# Substitutions in a minibinder against GrpE

The target is the nucleotide exchange factor GrpE from Actinomycetes.

Target sequence: MSGTEQGGTASDHAVETTLETTIADELLDQALAERRALVQLCLYALDRARSAGVVERLEEGLAAIGVTAVRPDGERFDPSRHEAGGTVPTPDASLDGVVAETEVVGFADRGRTLRAPIVTVYTAR

Starting binder: MSEEEEELILELKMDMAKVLKHDLSIMEEMIEKAKEGVPDDEIDFDIVADLGEIYNEFKPSLEKFIKEIEEEEEEEEEEEEEEEE

In silico complex, binder last:
Amino acid sequence: MSGTEQGGTASDHAVETTLETTIADELLDQALAERRALVQLCLYALDRARSAGVVERLEEGLAAIGVTAVRPDGERFDPSRHEAGGTVPTPDASLDGVVAETEVVGFADRGRTLRAPIVTVYTAR
Amino acid sequence: MSEEEEELILELKMDMAKVLKHDLSIMEEMIEKAKEGVPDDEIDFDIVADLGEIYNEFKPSLEKFIKEIEEEEEEEEEEEEEEEE
């Protein structure tokens, strides 16, 4: 939505970076931003849709374009990839630090994290 | 500024155009299928309508980018054919 006539880029852009900042091409930058905006709108819709049919269509379409859901239920909690939203006690010590439930589904775009999932983690006791 | 760098940049742009072309096709189909199954729920109806509206705003700009890169590719192919003769 920006209508600015600023044409320059910061001098610290590097050629070695592939897609997002290496090429000073305004049309490419706009196209990528628009795709990103569309993806974000799809995630917003997915979070709020109430019917299983709409949710299923959106998630399938997103996966087909490389935007995949991250639901690490049963995996070991990894603070570099997950956000803890809470804990739940367990009498099973082997579950300590294991993800019990995904509260908010995360997403990655061809391996690049768009948002980390928010999870509940088991704690022994 | 080497010719090798220019060729790499064009290849990256072509890869992105292919990705975007594929993504547009999928998004269009996804939205149309969601519209066909729009439920009685007012929130879901509004969500699908809004998504379709934004998609239609972005589609022409994305298609313009794709077309311009495809034209740039055609120019590069003509230069290669002239050198090989």
């Amino acid at each position: 939505m920006s209508g600015t006539e600023q044409g320059g880029t910061a001098s610290d852009h590097a050629v070695e970076t592939t897609l997002e900042t290496t090429i000073a091409d305004e049309l490419l930058d706009q196209a990528l931003a628009e795709r990103r905006a569309l993806v974000q709108l799809c995630l917003y819709a997915l979070d709020r849709a109430r019917s299983a049919g709409v949710v299923e269509r959106l998630e399938e379409g997103l996966a087909a374009i490389g935007v995949t859901a991250v639901r690490p239920d049963g995996e070991r909690f990894d603070p570099s990839r997950h956000e803890a939203g809470g804990t739940v006690p367990t009498p099973d010590a082997s579950l300590d630090g294991v993800v019990a439930e995904t509260e908010v589904v995360g997403f990655a775009d061809r391996g690049r994290t768009l948002r980390a999932p928010i999870v509940t983690v088991y704690t022994a006791r | 500024m080497s010719e090798e760098e220019e060729e790499l940049i064009l290849e990256l742009k072509m890869d992105m155009a292919k990705v975007l072309k594929h993504d547009l096709s999928i998004m269009e189909e996804m939205i149309e299928k969601a519209k066909e199954g729009v439920p009685d729920d007012e929130i879901d109806f509004d969500i699908v309508a809004d998504l379709g509206e934004i998609y239609n705003e972005f589609k022409p700009s994305l298609e313009k980018f794709i077309k311009e890169i495809e034209e740039e590719e055609e120019e590069e192919e003509e230069e290669e054919e002239e050198e090989e003769e």

Nothing was tested at the bench, so all structures and effects on binding here are computed predictions.

## Step 1: M30R/D44W

The M30R/D44W variant was predicted to bind far less strongly than the starting design, and it had no reliable pose. On the binder's first helix, Met30 had packed against target Leu58 and Gly61. On the second, Asp44 had hydrogen-bonded to the backbone of target Arg50 and Ser51. Tryptophan cannot accept such bonds, and arginine brought charge to a nonpolar patch, so either could have been responsible.

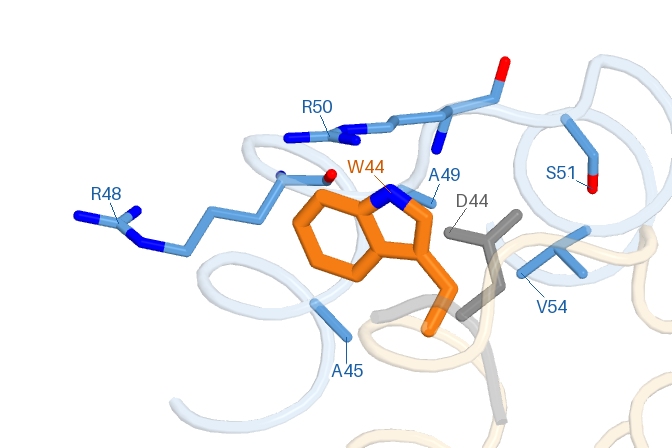
D44W overlaid on the earlier pose near target Arg50 and Ser51, with the old side chain gray, the new one orange and target residues blue. In every panel, a dashed line is a polar contact in that particular model; some don't hold up in repeat predictions, and the text doesn't count them.

## Step 2: D23V/L51Y

For D23V/L51Y, the model gave severely impaired binding and no dependable placement. Binder Asp23, on the first helix, had formed a salt bridge with target Arg35, which valine cannot make. Binder Leu51, on the second, had rested against target Leu41 and Cys42, where tyrosine may have been too bulky.

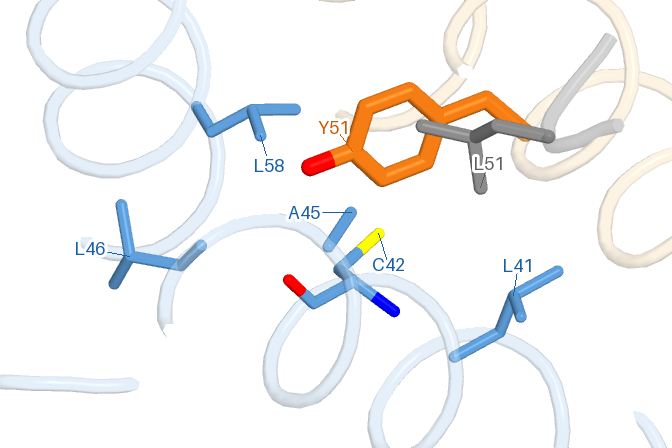
L51Y overlaid on the earlier pose near target Leu41 and Cys42.

## Step 3: D23T/L51E

The D23T/L51E variant was expected to bind much less avidly than the running best, again without a trustworthy pose. Threonine, though polar, offered no charge to target Arg35. Glutamate placed a carboxylate where binder Leu51 had made hydrophobic contacts, probably at the cost of shedding its water.

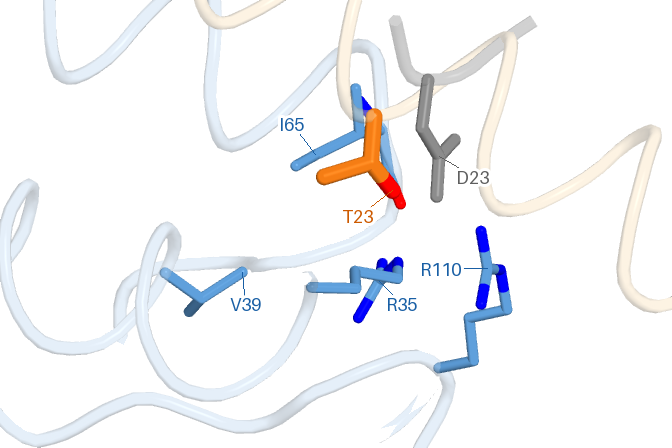
D23T overlaid on the earlier pose near target Arg35, Ile65 and Arg110.

## Step 4: D44E/L51R

In the prediction, D44E/L51R looked like a far worse binder than the running best and could not be placed with confidence. Glutamate kept the charge of binder Asp44, but its extra length may have misaligned it with the target loop. Arginine at binder position 51 also replaced a compact hydrophobe with a long, charged side chain.

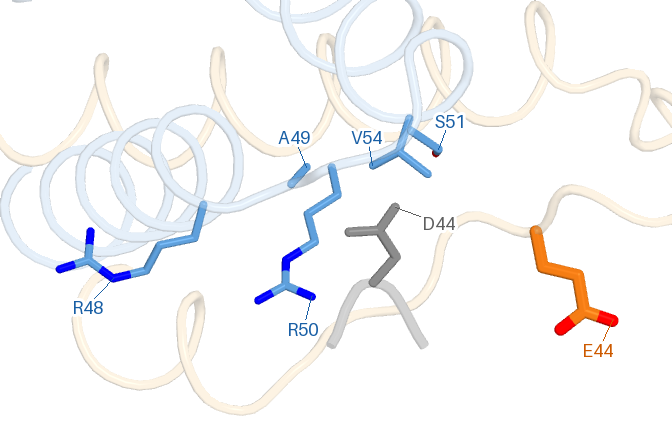
D44E overlaid on the earlier pose near target Ala49, Arg50 and Ser51.

## Step 5: M30L/K33S

Predicted binding for M30L/K33S was much weaker than for the running best, with no convincing pose. Leucine is branched and may not have fitted against target Leu58 and Gly61 as flexible methionine had. Serine was probably too short to replace binder Lys33, a turn along the helix, against target Arg57.

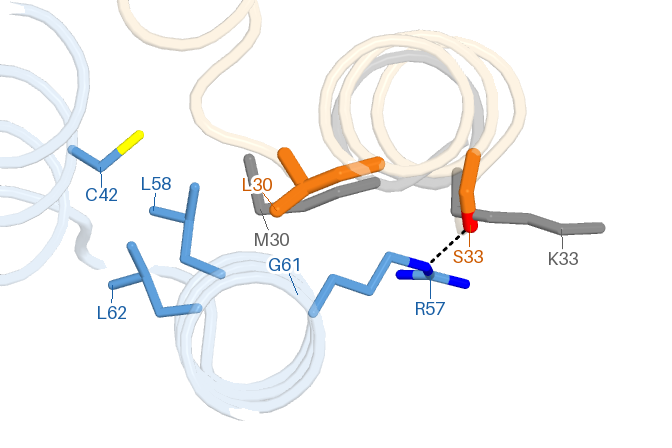
M30L and K33S with target Arg57, Leu58 and Gly61.

## Step 6: G37A/I47L

The model returned improved binding for G37A/I47L, which became the running best. At the end of the binder's first helix, Gly37 had made no lasting contact, whereas alanine packed against target Gly53 and Val54. On the second helix, Leu47 kept isoleucine's contacts with target Ala45 and Arg48 and also reached Tyr44 and Ala49.

Both new residues favor helices and plausibly filled the interface better, though their contributions could not be separated. Other contacts shifted too: binder Leu20 traded target Arg35 for Leu32, and binder Asp44 stopped packing on target Arg50.

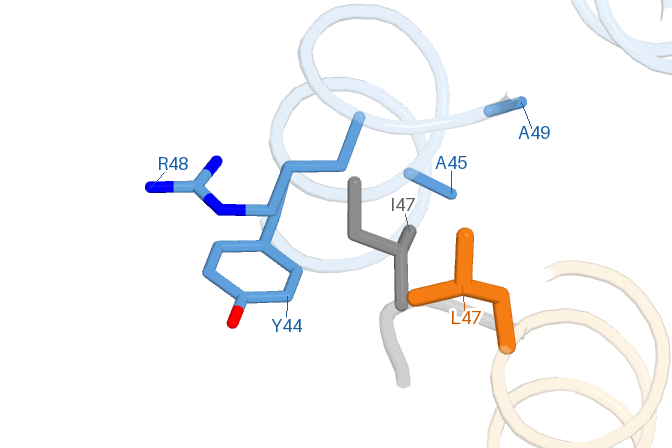
I47L with target Tyr44, Ala45, Arg48 and Ala49.

## Step 7: I9K/K64A

The I9K/K64A variant was predicted to bind more avidly than the running best, and both substitutions were carried forward. Binder position 9, on the first helix, had no persistent target contact either way. On the second, Lys64 had lain against target Leu27, which alanine only grazed. Binder Leu20 and Asp44 regained their packing on target Arg35 and Arg50, respectively, but other contacts were lost, leaving no clear explanation.

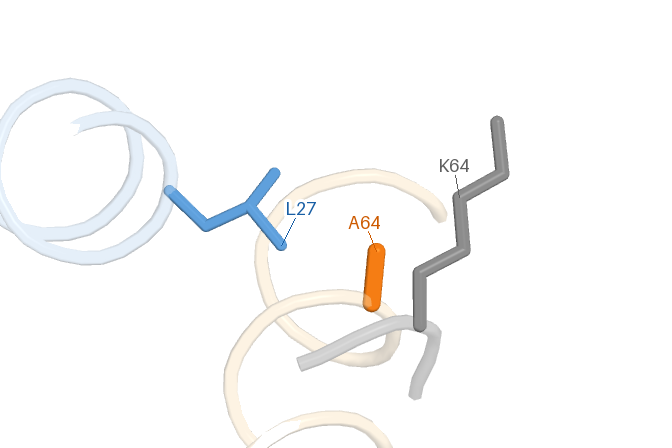
K64A with target Leu27.

## Step 8: I26R/K33Y

As modelled, I26R/K33Y looked neither better nor worse than the running best and was not kept. On the binder's first helix, Ile26 had touched target Gly61 and Ile65, while arginine touched Ala64 and Ile65. Tyr33 kept lysine's contact with target Arg57 and added Val54. Binder Asp41 gained a salt bridge to target Arg50, but binder Ala37 lost its packing, so the changes may have cancelled.

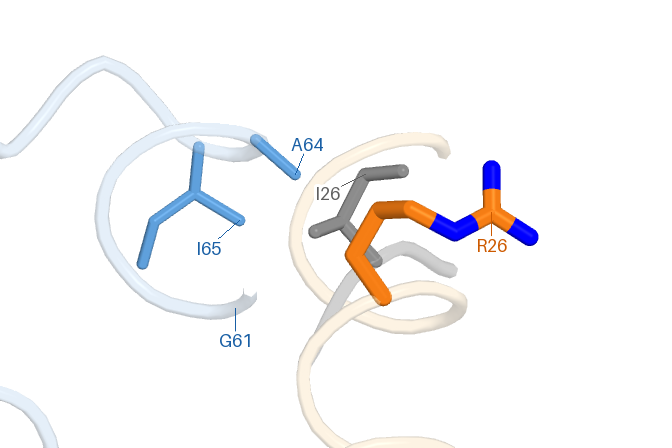
I26R with target Gly61, Ala64 and Ile65.

## Step 9: V38I/L47F

The V38I/L47F variant was computed to bind far less strongly than the running best. In the binder's loop, Val38 had packed on target Val54, which isoleucine hardly reached. Binder Phe47 retained target Ala45 and Arg48 but lost Tyr44 and Ala49. Both residues grew yet made less contact, suggesting that shape mattered more than hydrophobic bulk.

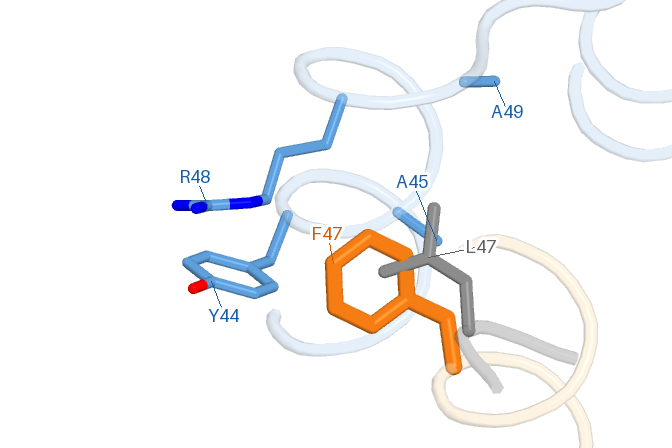
L47F with target Tyr44, Ala45, Arg48 and Ala49.

## Step 10: L20F/F65Y

The model indicated impaired binding for L20F/F65Y. On the binder's first helix, Phe20 added target Leu28 and Ala31 to leucine's contacts with Leu32 and Arg35. On the second, Tyr65 added target Ala31 to Leu27 and Leu28. However, binder Leu47 lost target Tyr44 and binder Glu68 lost target Ala24, so the larger side chains may have nudged the helices out of position.

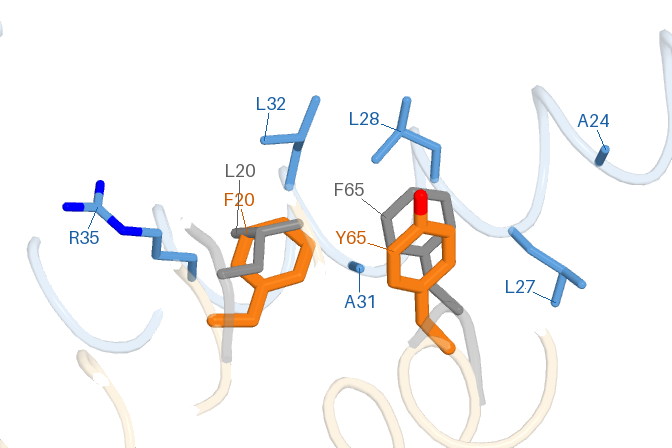
L20F and F65Y with target Leu27, Leu28, Ala31, Leu32 and Arg35.

## Step 11: D44I/L47S

The D44I/L47S variant was expected to bind much less avidly than the running best. Binder Ile44 packed on target Arg48 and Ala49, but aspartate's hydrogen bonds to the backbone of Arg50 and Ser51 were gone. Binder Ser47 touched only target Ala45. Losing a polar anchor and the adjacent hydrophobic packing probably loosened this end of the interface.

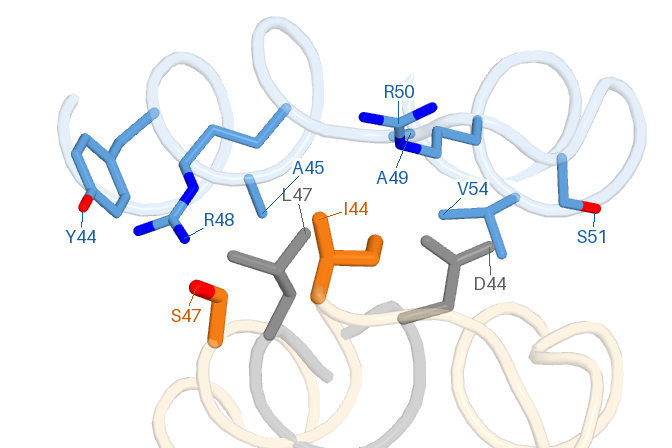
D44I and L47S with target Tyr44, Ala45 and Arg48 through Ser51.

## Step 12: L20R/F58H

By prediction, L20R/F58H looked like a far poorer binder than the running best, with no reliable pose. Arginine at binder position 20 would have brought positive charge close to target Arg35. On the binder's second helix, Phe58 had covered target Glu34, Ala37 and Leu38, a job that smaller, more polar histidine may do badly.

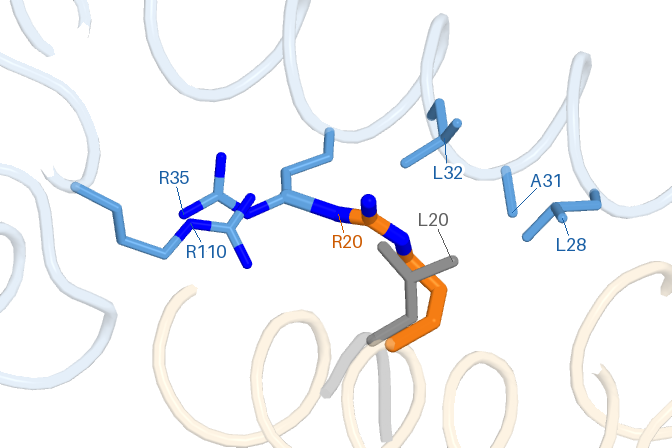
L20R with target Leu32, Arg35 and Arg110.

## Step 13: I26W/S61K

Predicted binding for I26W/S61K fell far below that of the running best. Binder Trp26 touched target Ala64 and Ile65 rather than Gly61 and Ile65. On the second helix, Lys61 replaced serine's hydrogen bond to target Glu34 with a salt bridge but lost target Gln30. Arginine at position 26 had shifted similarly without a net penalty, so tryptophan's rigid bulk or the lysine was a likelier cause than the shift itself.

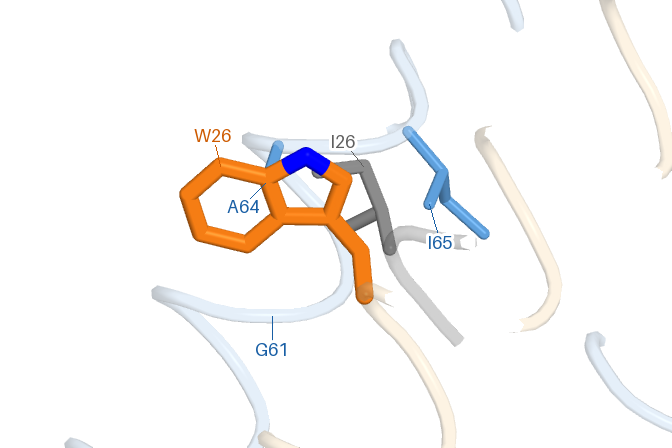
I26W with target Gly61, Ala64 and Ile65.

## Step 14: D23Y/E68Q

For D23Y/E68Q, the model gave greatly impaired binding and no settled placement. In the running best, binder Asp23 formed salt bridges with target Arg35 and Arg110, which tyrosine could not preserve. Binder Glu68, on the second helix, had only packed against target Ala24 and Leu27, making glutamine seem the milder change.

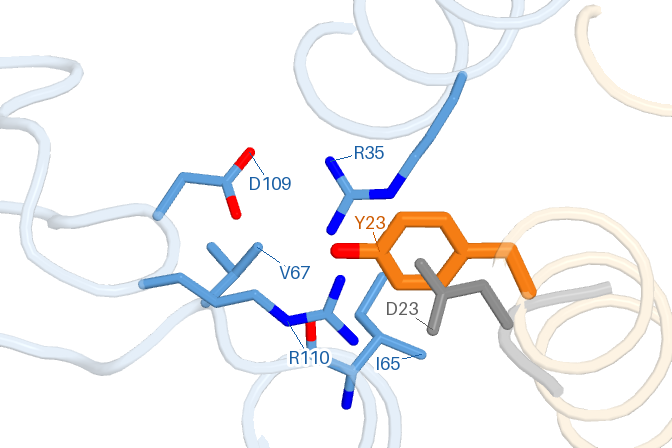
D23Y overlaid on the earlier pose near target Arg35, Ile65 and Arg110.

## Step 15: K13Y/E57K

The K13Y/E57K variant was predicted to bind about as well as the running best and was not adopted. On the binder's first helix, Lys13 had formed a salt bridge with target Asp25. Tyrosine instead hydrogen-bonded to Asp25 and the Thr21 backbone and packed on Ala24 and Leu28. Binder Lys9 took over the salt bridge, perhaps compensating. Binder position 57 had no lasting target contact with either charge.

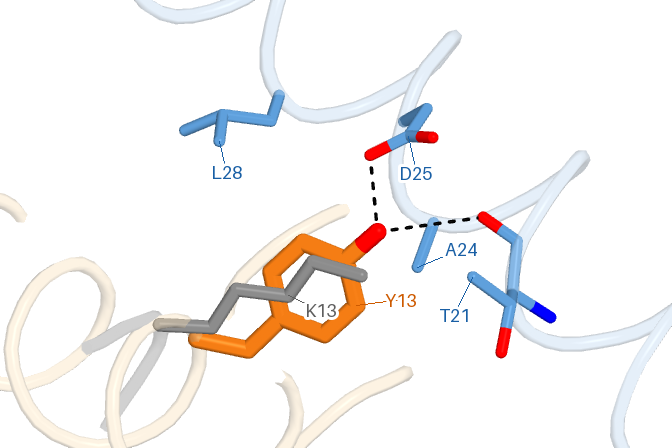
K13Y with target Thr21, Ala24, Asp25 and Leu28.

## Step 16: D23F/I26W

In the model, D23F/I26W looked like a much worse binder than the running best and lacked a credible pose. Phenylalanine removed the binder's charge facing target Arg35 and Arg110, while tryptophan may have crowded the surface around target Gly61 and Ile65. Every variant lacking Asp23 had fared similarly, though each carried a second substitution.

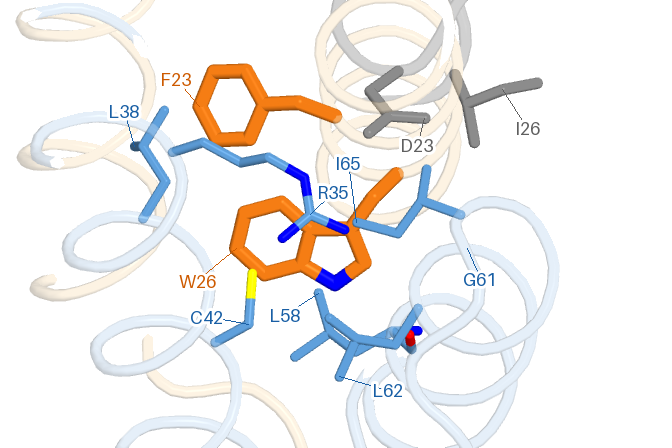
D23F and I26W overlaid on the earlier pose near target Arg35, Gly61 and Ile65.

## Step 17: D41E/E68Q

The D41E/E68Q variant was computed to bind about as strongly as the running best, which stayed in place. At binder loop position 41, either acid only brushed target Arg50. Binder Gln68 packed on target Ala24 and Leu27 just as glutamate had. This tolerance pointed to D23Y as the likely problem in step 14.

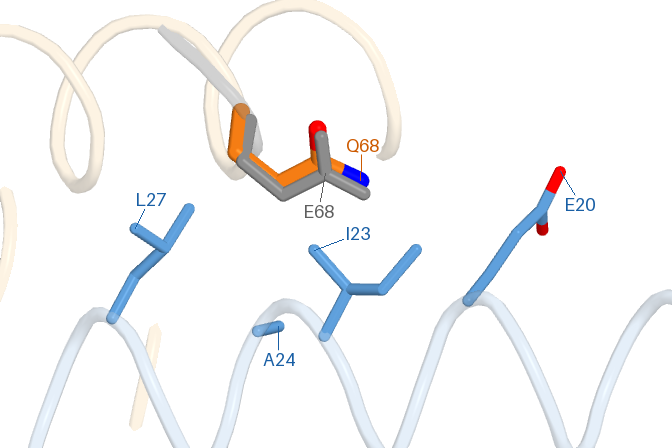
E68Q with target Ala24 and Leu27.

## Step 18: L20A/D50L

The model returned severely impaired binding for L20A/D50L. Binder Ala20 no longer held leucine's contacts with target Leu32 and Arg35. Position 50, on the binder's second helix, scarcely met target Leu41 as either aspartate or leucine. The lost packing at position 20 was the more evident cause, though it was not isolated.

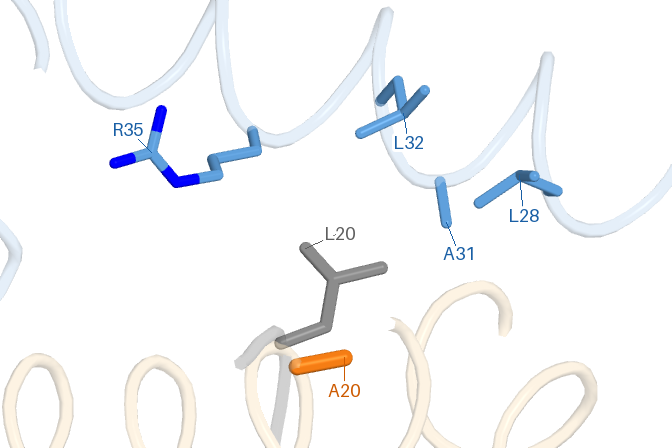
L20A with target Leu32 and Arg35.

## Step 19: A64I/E72R

The A64I/E72R variant was expected to bind about as well as the running best and was not kept. Binder Ile64 packed on target Leu27, which alanine had only grazed. Further along that helix, Arg72 removed a like-charge pairing with target Glu20 and hydrogen-bonded to its backbone. Binder Glu68 lost target Ala24, and the new contacts may have been too peripheral to help.

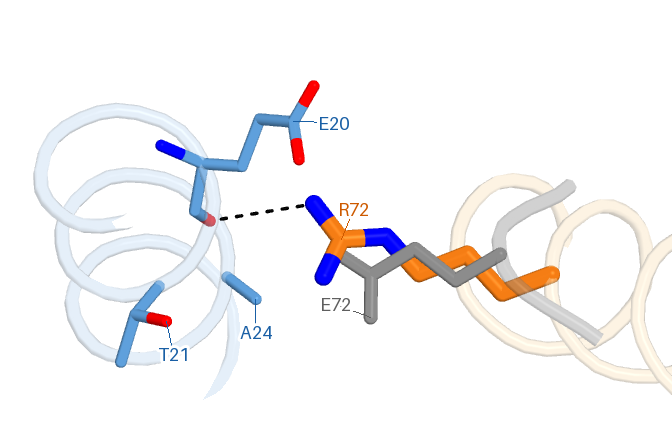
E72R with target Glu20, Thr21 and Ala24.

## The resulting design

The overall best came from step 7 and carried I9K/G37A/I47L/K64A. It had a confidently modelled interface and was predicted to bind far better than the starting design.

Final binder: MSEEEEELKLELKMDMAKVLKHDLSIMEEMIEKAKEAVPDDEIDFDLVADLGEIYNEFKPSLEAFIKEIEEEEEEEEEEEEEEEE

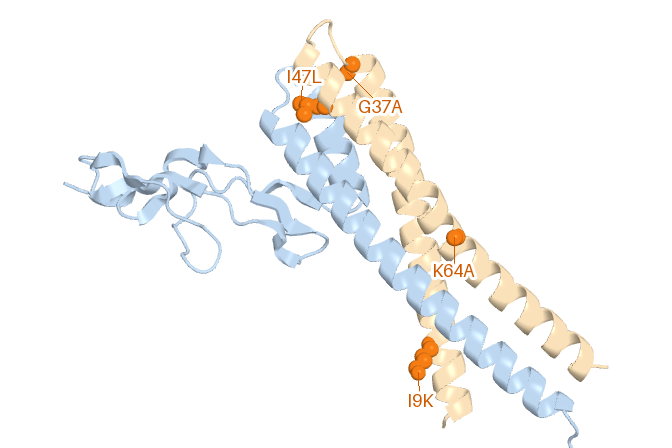
The whole final complex, with the target pale blue, the binder pale orange and side chains that differ from the start as orange spheres.

## What this target wants from a binder

Although every substitution was tried in a pair, the predictions favored keeping two aspartates on the binder: Asp23 facing target Arg35 and Arg110, and Asp44 bonding to the backbone of target Arg50 and Ser51.

They also favored well-fitted hydrophobic side chains along the target's helices. Binder Leu20 met target Leu32, Met30 met Leu58, Leu47 met Tyr44 and Ala45, Leu51 met Leu41 and Cys42, Phe58 met Leu38, and Phe65 met Leu27 and Leu28. A small alanine at binder position 37 suited the surface at target Gly53 and Val54.

Binder positions 13, 33, 41, 57, 64, 68 and 72 each accepted an alternative without predicted gain over the running best. The changes to avoid, on these predictions, were replacing either aspartate, putting charged or polar residues in the hydrophobic positions, shrinking Leu20, and introducing aromatic bulk at positions 20, 26, 47 or 51.